Client: The target is a C-type lysozyme inhibitor domain-containing protein from Aeromonas.

Target sequence: MKKMIVLLPLLGLAACSSPQPTQYQYSQYQCGEVMLAVTYDPQADMVQFPYGGLYYKLDRVESQSGEKYSDSVTTFMKQDKQATLVQKNVTQLTCTLQ

Starting antibody Fv: VH: QVQLQESGPGLVKPSETLSLTCTVSGFSVSDNFWHWVRQAPGKGLEWLGVIEPGGFTNYNTPFTSRLTISVDTSKNQFSLKLSSVTAADTAVYYCARLYDRYFDHWGQGTLVTVSS VL: EIVLTQSPDFQSVTPKEKVTITCRASQSIDDFLHWYQQKPDQSPKLLIKHATTLESGIPSRFSGSGSGTDFTLTINSLEAEDAATYYCQQNLNFKVTFGQGTKLEIK

Backbone model:
Amino acid sequence: MKKMIVLLPLLGLAACSSPQPTQYQYSQYQCGEVMLAVTYDPQADMVQFPYGGLYYKLDRVESQSGEKYSDSVTTFMKQDKQATLVQKNVTQLTCTLQ
Amino acid sequence: QVQLQESGPGLVKPSETLSLTCTVSGFSVSDNFWHWVRQAPGKGLEWLGVIEPGGFTNYNTPFTSRLTISVDTSKNQFSLKLSSVTAADTAVYYCARLYDRYFDHWGQGTLVTVSS
Amino acid sequence: EIVLTQSPDFQSVTPKEKVTITCRASQSIDDFLHWYQQKPDQSPKLLIKHATTLESGIPSRFSGSGSGTDFTLTINSLEAEDAATYYCQQNLNFKVTFGQGTKLEIK
């Protein structure tokens, strides 16, 4: 007596990284009087932005705190709502997420 | 071949709006940093402002209330509007492209005279 | 606001001479300083980028030096076609400024 409970295997969330179109995340930072428009690619874990007459593409790099993206010359670091842009070890921009 | 060329009226009456267009060839107007720089007769270069990729603008402080820079992607052009002009706005106006912090291309320049 | 002060404002020079023009920034701008030449009735022309790098097609008699606040444009063995006004320009972060210009005339 007792109905059989069919344990259908939950088709797993193991495919949670499913092949969906990349969803870019767009952020705007106020850096003094300058706006920095940052595009984040979560699939590639990289940021892109136009600055100073160039278009930068920076890959995620290891950091002890916050998020750090670099191409070895230019570094974008963010933590909470704060971010900095550094080139050749000189701070270019100090920014607040809008 | 990259070319920037300013166009617009050479004479503007006081209190009216100065309007100029820069026609761009060889670059996409959407993907670059476009500036306006002017030079009063016998004077130095004065930076007016920029429109960046994404449409963000930044203007030199004295012009923030009078200056508008915009892009027309269908014509591959960008434009300057300076409102409420006076004789002090008489100058040669240049459009220019910023690349890696410097201006690598300049238009030929166009003289705008503000006179009644 | 970053002010660029050029020296001298005007110089009358003899062909073949070495000419030095200076640009002083009101604060450190590292090497984000550029030099332009403007001949009468012409648009500015880039000579030197990032303080020291000669632009392609510019004669090697032009050179730039300096970093931080003190920058120099040098013309070795001046030629007649070098009669022009010279400007420095900075773009450390976002707002562009120019020096007031240095006019060179040939004696």

Consultant: Every structure and binding effect discussed here is inferred by computation, not observed in an experiment.

Client: Numbering each chain sequentially, with H: for heavy, L: for light and no prefix for the target, does L:F94V do anything to binding at all?

Consultant: Yes, it is predicted to strengthen it. In CDR-L3, L:F94 lies against target E33 and V34. Valine keeps only the V34 contact, while H:R101 gains packing against G52. The smaller hydrophobic side chain may fit this version of the loop more comfortably. This candidate becomes the running best.

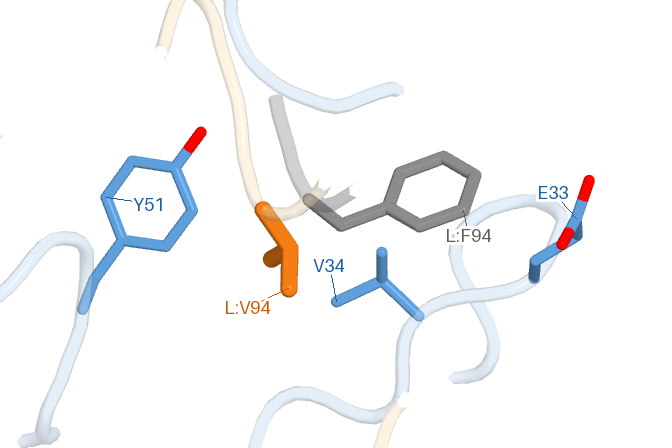
L:F94V beside target E33, V34 and Y51, with the old side chain gray, the new one orange and target residues blue. Throughout, dashed lines are the polar contacts of just the one model drawn; a bond that most other predictions lack is treated as absent in the text.

Client: After H:R101K, how well does this binder bind?

Consultant: Probably better than before. This CDR-H3 arginine hydrogen-bonds to target Q87 and Q92, rests against G52 and shares a backbone hydrogen bond with it. Lysine preserves all that and adds packing against Y51, while H:N58 comes to rest on V34. Its slimmer tip perhaps serves both glutamines with less crowding. The substitution joins L:F94V in the running best.

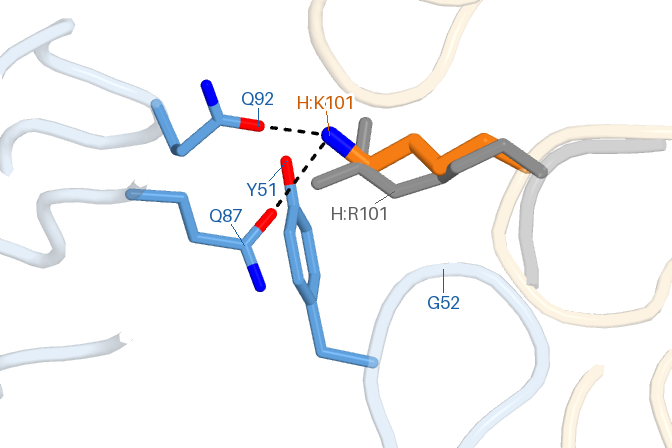
H:R101K with target Y51, G52, Q87 and Q92.

Client: Assess whether L:N93G damages binding to the target.

Consultant: It doesn't; predicted binding is stable. The CDR-L3 asparagine only grazes target Y51 and Q92, whereas glycine hydrogen-bonds to Y51 through its backbone. L:D30 gains contact with K88, and L:F32 with Q87 and K88, but H:N58 loses its hydrogen bond to the E33 backbone. Gains and losses may cancel, and the running best stays as it is.

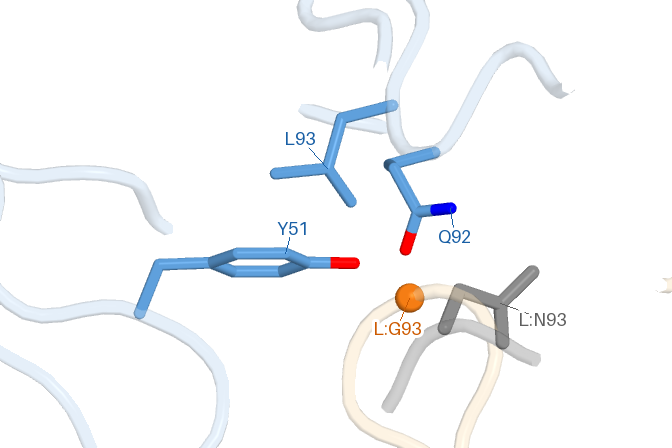
L:N93G with target Y51, Q92 and L93.

Client: Does L:V94F, restoring the phenylalanine, do anything to binding?

Consultant: Yes, it is predicted to weaken it greatly. Valine sits against target V34, but with phenylalanine no reliable binding arrangement emerges. The starting design accommodates this same ring and differs only in having H:R101, so the ring's fit seems to depend on its surroundings. The running best keeps valine.

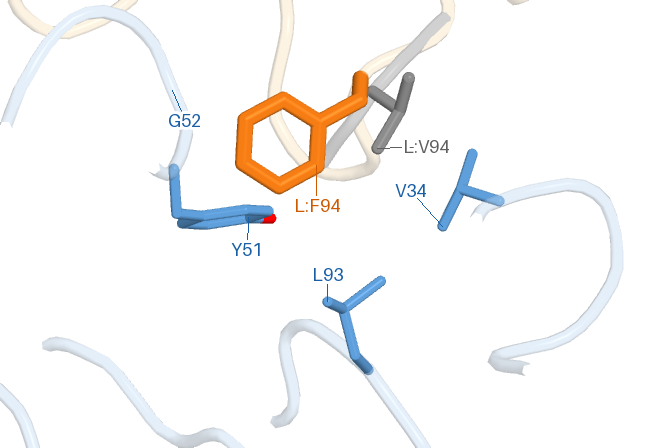
L:V94F overlaid on the earlier design's pose, with target V34, Y51, G52 and L93.

Client: How well does the binder do after L:F32I?

Consultant: It probably binds far less well. L:F32 in CDR-L1 leans on target Q92, and the isoleucine candidate cannot be placed on the target with confidence. A flat aromatic face can lie along a glutamine side chain, which a branched aliphatic group may fail to imitate. Phenylalanine stays.

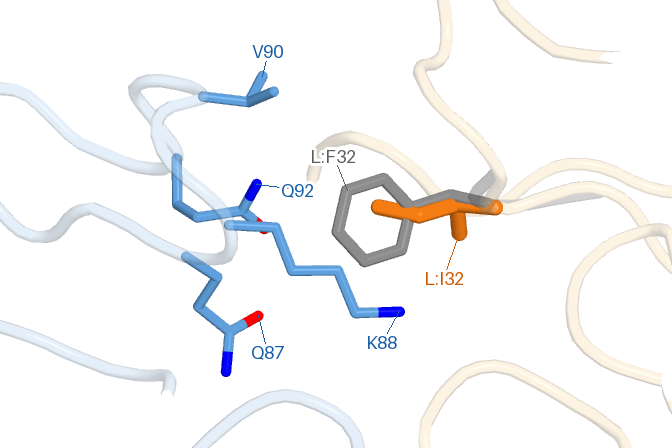
L:F32I overlaid on the earlier design's pose, with target Q87, K88, V90 and Q92.

Client: Assess whether L:V94L damages binding.

Consultant: It does; predicted binding suffers badly. Leucine is hydrophobic, like the valine that touches target V34, yet it yields no trustworthy complex. It is longer and branches farther from the backbone, so its shape may not suit the loop as it stands. The running best is unchanged.

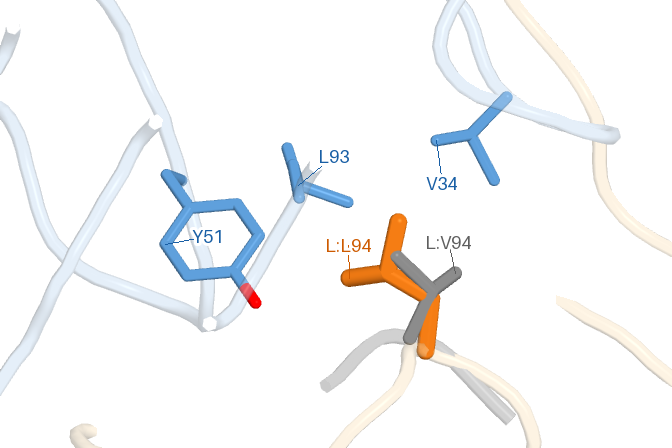
L:V94L overlaid on the earlier design's pose, with target V34, Y51 and L93.

Client: Does L:D31A have any effect on binding?

Consultant: Yes, it is expected to weaken it sharply. This CDR-L1 aspartate forms a salt bridge with target K88. Alanine has no charge to offer the lysine, and the candidate's placement becomes uncertain. That suggests the charge pair helps anchor the light chain, and aspartate is retained.

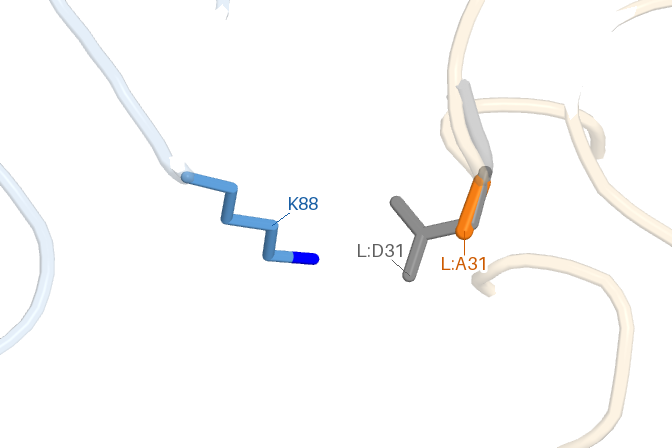
L:D31A overlaid on the earlier design's pose, with target K88.

Client: After H:F56D, how well does it bind?

Consultant: Probably much less well than the running best. H:F56 in CDR-H2 covers target Q28, M35 and A37, a largely nonpolar patch of strand residues. With aspartate, no dependable complex is predicted. A short, charged side chain would cover less of that patch and be costly to remove from water. The candidate is set aside.

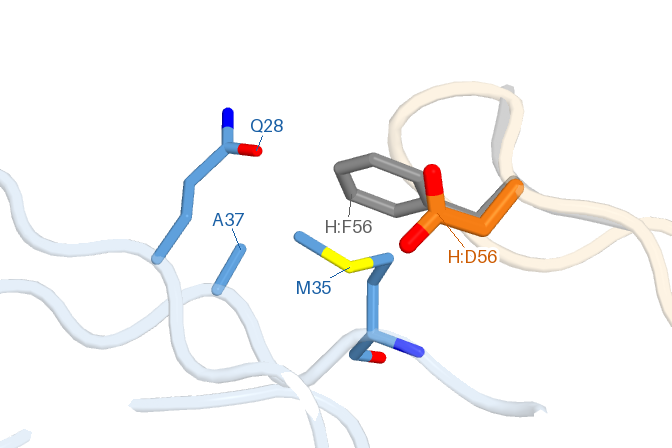
H:F56D overlaid on the earlier design's pose, with target Q28, M35 and A37.

Client: Tell me whether H:F33M damages binding.

Consultant: It does; modelled binding suffers heavily. The CDR-H1 phenylalanine nestles against target P50, Y51 and G53, where a strand runs into a loop. Methionine leaves the binding geometry unresolved. Although nonpolar, it is flexible and presumably lacks the broad, rigid face that suits proline and glycine. The ring stays.

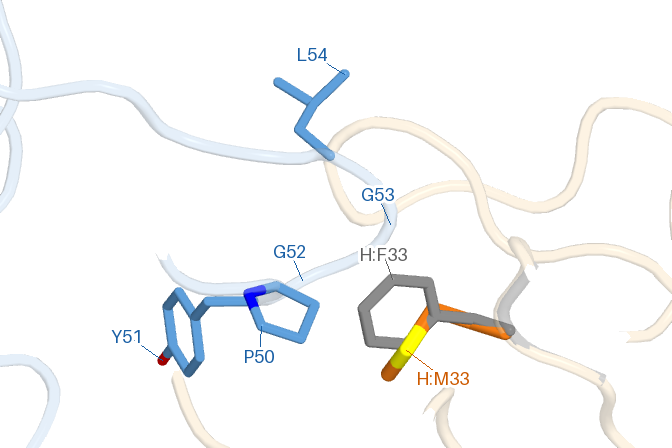
H:F33M overlaid on the earlier design's pose, with target P50, Y51, G52, G53 and L54.

Client: Does H:Y99F do anything to binding at all?

Consultant: Not really, it is predicted to be neutral. Tyrosine and phenylalanine at this CDR-H3 position both rest on target L54. The hydroxyl appears to add little, as one would expect against a leucine. The running best keeps tyrosine.

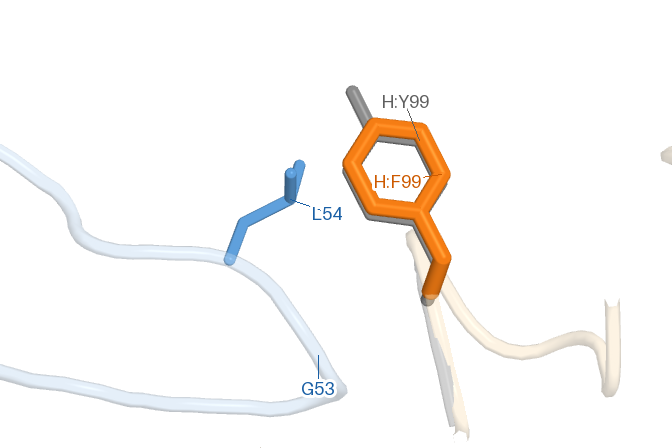
H:Y99F with target G53 and L54.

Client: After H:N58F, L:D31E and L:H50W together, how well does this binder bind?

Consultant: Probably less well than before. In CDR-H2, H:N58 touches target V34 and hydrogen-bonds to the E33 backbone; phenylalanine meets E62 and Q64 instead. L:E31 keeps the negative charge but loses the K88 salt bridge. In CDR-L2, L:W50 presses against K88, which histidine only brushes.

Elsewhere, H:F56 loses A37, H:K101 its hydrogen bond to Q87, and L:K95 its salt bridge with E33. The new aromatic contacts apparently do not repay these losses, though no single substitution can be blamed. None is carried forward.

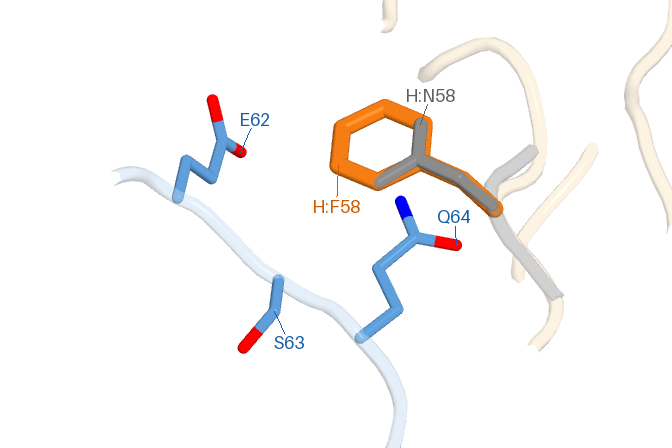
H:N58F with target E62, S63 and Q64, the old binder superimposed on the new pose.

Client: Assess whether L:F32R damages binding to the target.

Consultant: It does; predicted binding falls steeply. The ring that lies against target Q92 is gone, and no convincing bound arrangement remains. Arginine would bring positive charge near K88, but uncharged isoleucine also fares badly, so loss of the aromatic ring is the likelier shared cause. L:F32 remains.

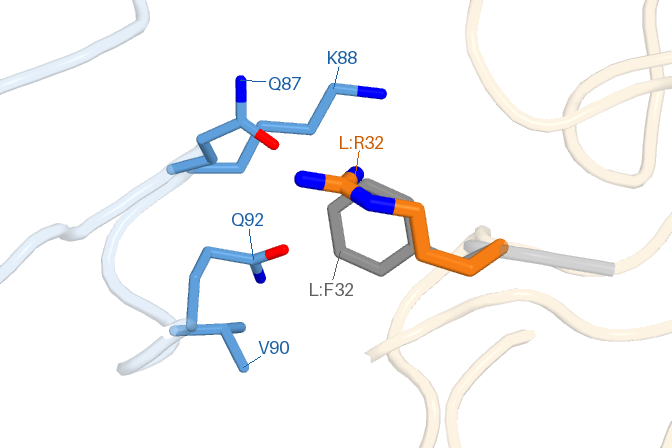
L:F32R overlaid on the earlier design's pose, with target Q87, K88, V90 and Q92.

Client: Does H:Y99M change binding at all?

Consultant: Not really, the computed effect is neutral. Methionine takes over tyrosine's contact with target L54, while L:F32 gains K88 and H:N58 loses its packing against V34. Since phenylalanine is tolerated too, a sizeable nonpolar surface seems sufficient here, aromatic or not. The running best is unchanged.

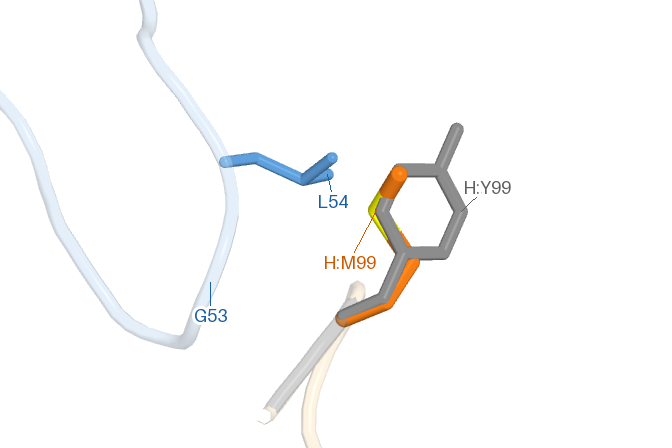
H:Y99M with target G53 and L54, the old binder superimposed on the new pose.

Client: After L:N91Y, L:N93G and L:V94F together, how well does this binder bind?

Consultant: Probably far better than before. All three lie in CDR-L3. L:N91 has no lasting target contact, but tyrosine packs against Y51 and G52 and hydrogen-bonds to the G52 backbone. L:G93 replaces asparagine's glancing contacts with a backbone hydrogen bond to Y51. L:F94 keeps valine's contact with V34 and also reaches Y51 and L93.

Around them, H:F33 gains L54, L:F32 gains Q87, and L:D30 shifts from V90 to K88. H:N58 loses its bond to the E33 backbone, and H:K101 its packing against Y51.

Alone, L:N93G is predicted to be neutral and L:V94F very harmful, so context matters. Glycine's flexibility or the new tyrosine may let the phenylalanine settle beside Y51, but no candidate isolates L:N91Y, and the credit belongs to the set. All three enter the running best.

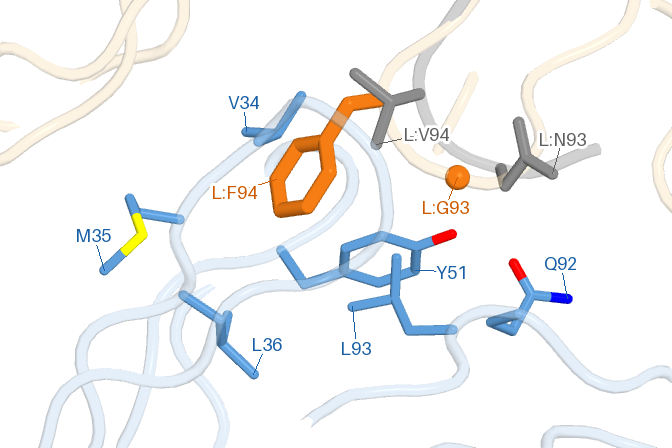
L:V94F and L:N93G with target V34, M35, L36, Y51, Q92 and L93.

Client: Assess whether combining L:D31E, L:F32V and L:Y91E damages binding.

Consultant: It does; predicted binding suffers severely, and the binder sits differently on the target. L:D31 normally pairs with target K88, L:F32 lies against Q87 and K88, and L:Y91 engages Y51 and G52. None of their replacements holds a consistent contact. Removing two rings while lengthening the acid plausibly undoes the light chain's grip, though their shares cannot be separated. The running best stands.

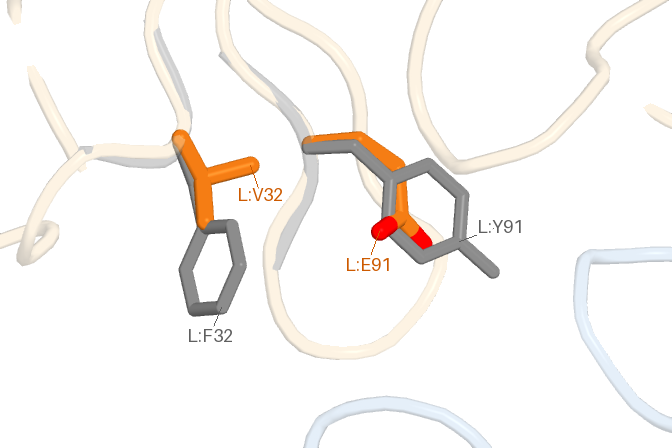
L:Y91E and L:F32V, the old binder superimposed on the new pose, with no target residue near enough to draw.

Client: Does H:D100T do anything to binding?

Consultant: Yes, it is predicted to weaken it drastically. H:D100 in CDR-H3 touches target L54 and shares a backbone hydrogen bond with G52, while the threonine candidate has no well-defined placement. Threonine could in principle make both contacts, so they don't explain the loss. Its branching or lack of charge might alter the loop's shape. Aspartate is kept.

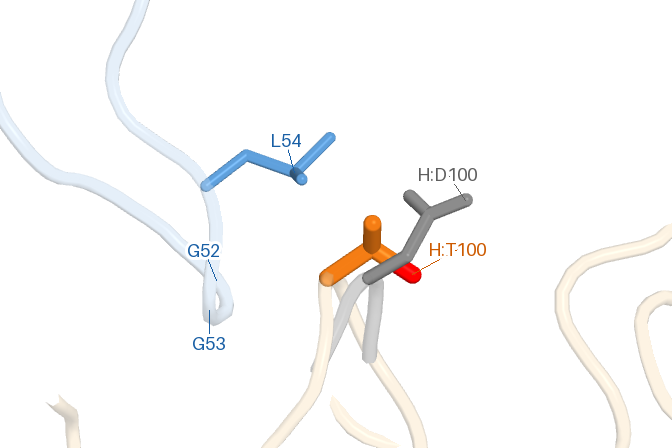
H:D100T overlaid on the earlier design's pose, with target G52, G53 and L54.

Client: Which candidate is best overall?

Consultant: The one carrying H:R101K, L:N91Y and L:N93G, with L:F94 back as it is at the start. It is predicted to bind far better than the starting design, with a confidently modelled interface.

Its sequence: VH: QVQLQESGPGLVKPSETLSLTCTVSGFSVSDNFWHWVRQAPGKGLEWLGVIEPGGFTNYNTPFTSRLTISVDTSKNQFSLKLSSVTAADTAVYYCARLYDKYFDHWGQGTLVTVSS VL: EIVLTQSPDFQSVTPKEKVTITCRASQSIDDFLHWYQQKPDQSPKLLIKHATTLESGIPSRFSGSGSGTDFTLTINSLEAEDAATYYCQQYLGFKVTFGQGTKLEIK

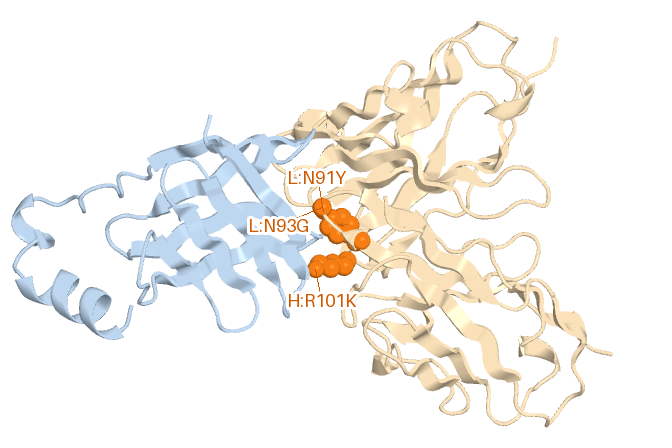
The whole final complex, with the target pale blue, the binder pale orange and side chains that differ from the start as orange spheres.

Client: What does this target want from a binder?

Consultant: The predictions favor surrounding the target stretch from P50 to L54 with aromatic rings and backbone hydrogen bonds. H:F33 and L:Y91 supply rings, while H:D100, H:K101 and L:Y91 bond to the G52 backbone. Lysine at H:101 also reaches Q87 and Q92, and is preferred to arginine when L:94 is valine. L:Y91, L:G93 and L:F94 are favored as a group around Y51.

On the flanks, the predictions favor H:F56 over M35 and A37, L:F32 against Q87 and K88, and the short acid L:D31 paired with K88. H:99 is more forgiving, accepting tyrosine, phenylalanine or methionine against L54.

They argue against giving up the rings at H:33, H:56 or L:32, replacing the aspartates at L:31 or H:100, and enlarging valine at L:94 alongside H:K101 without the accompanying CDR-L3 substitutions.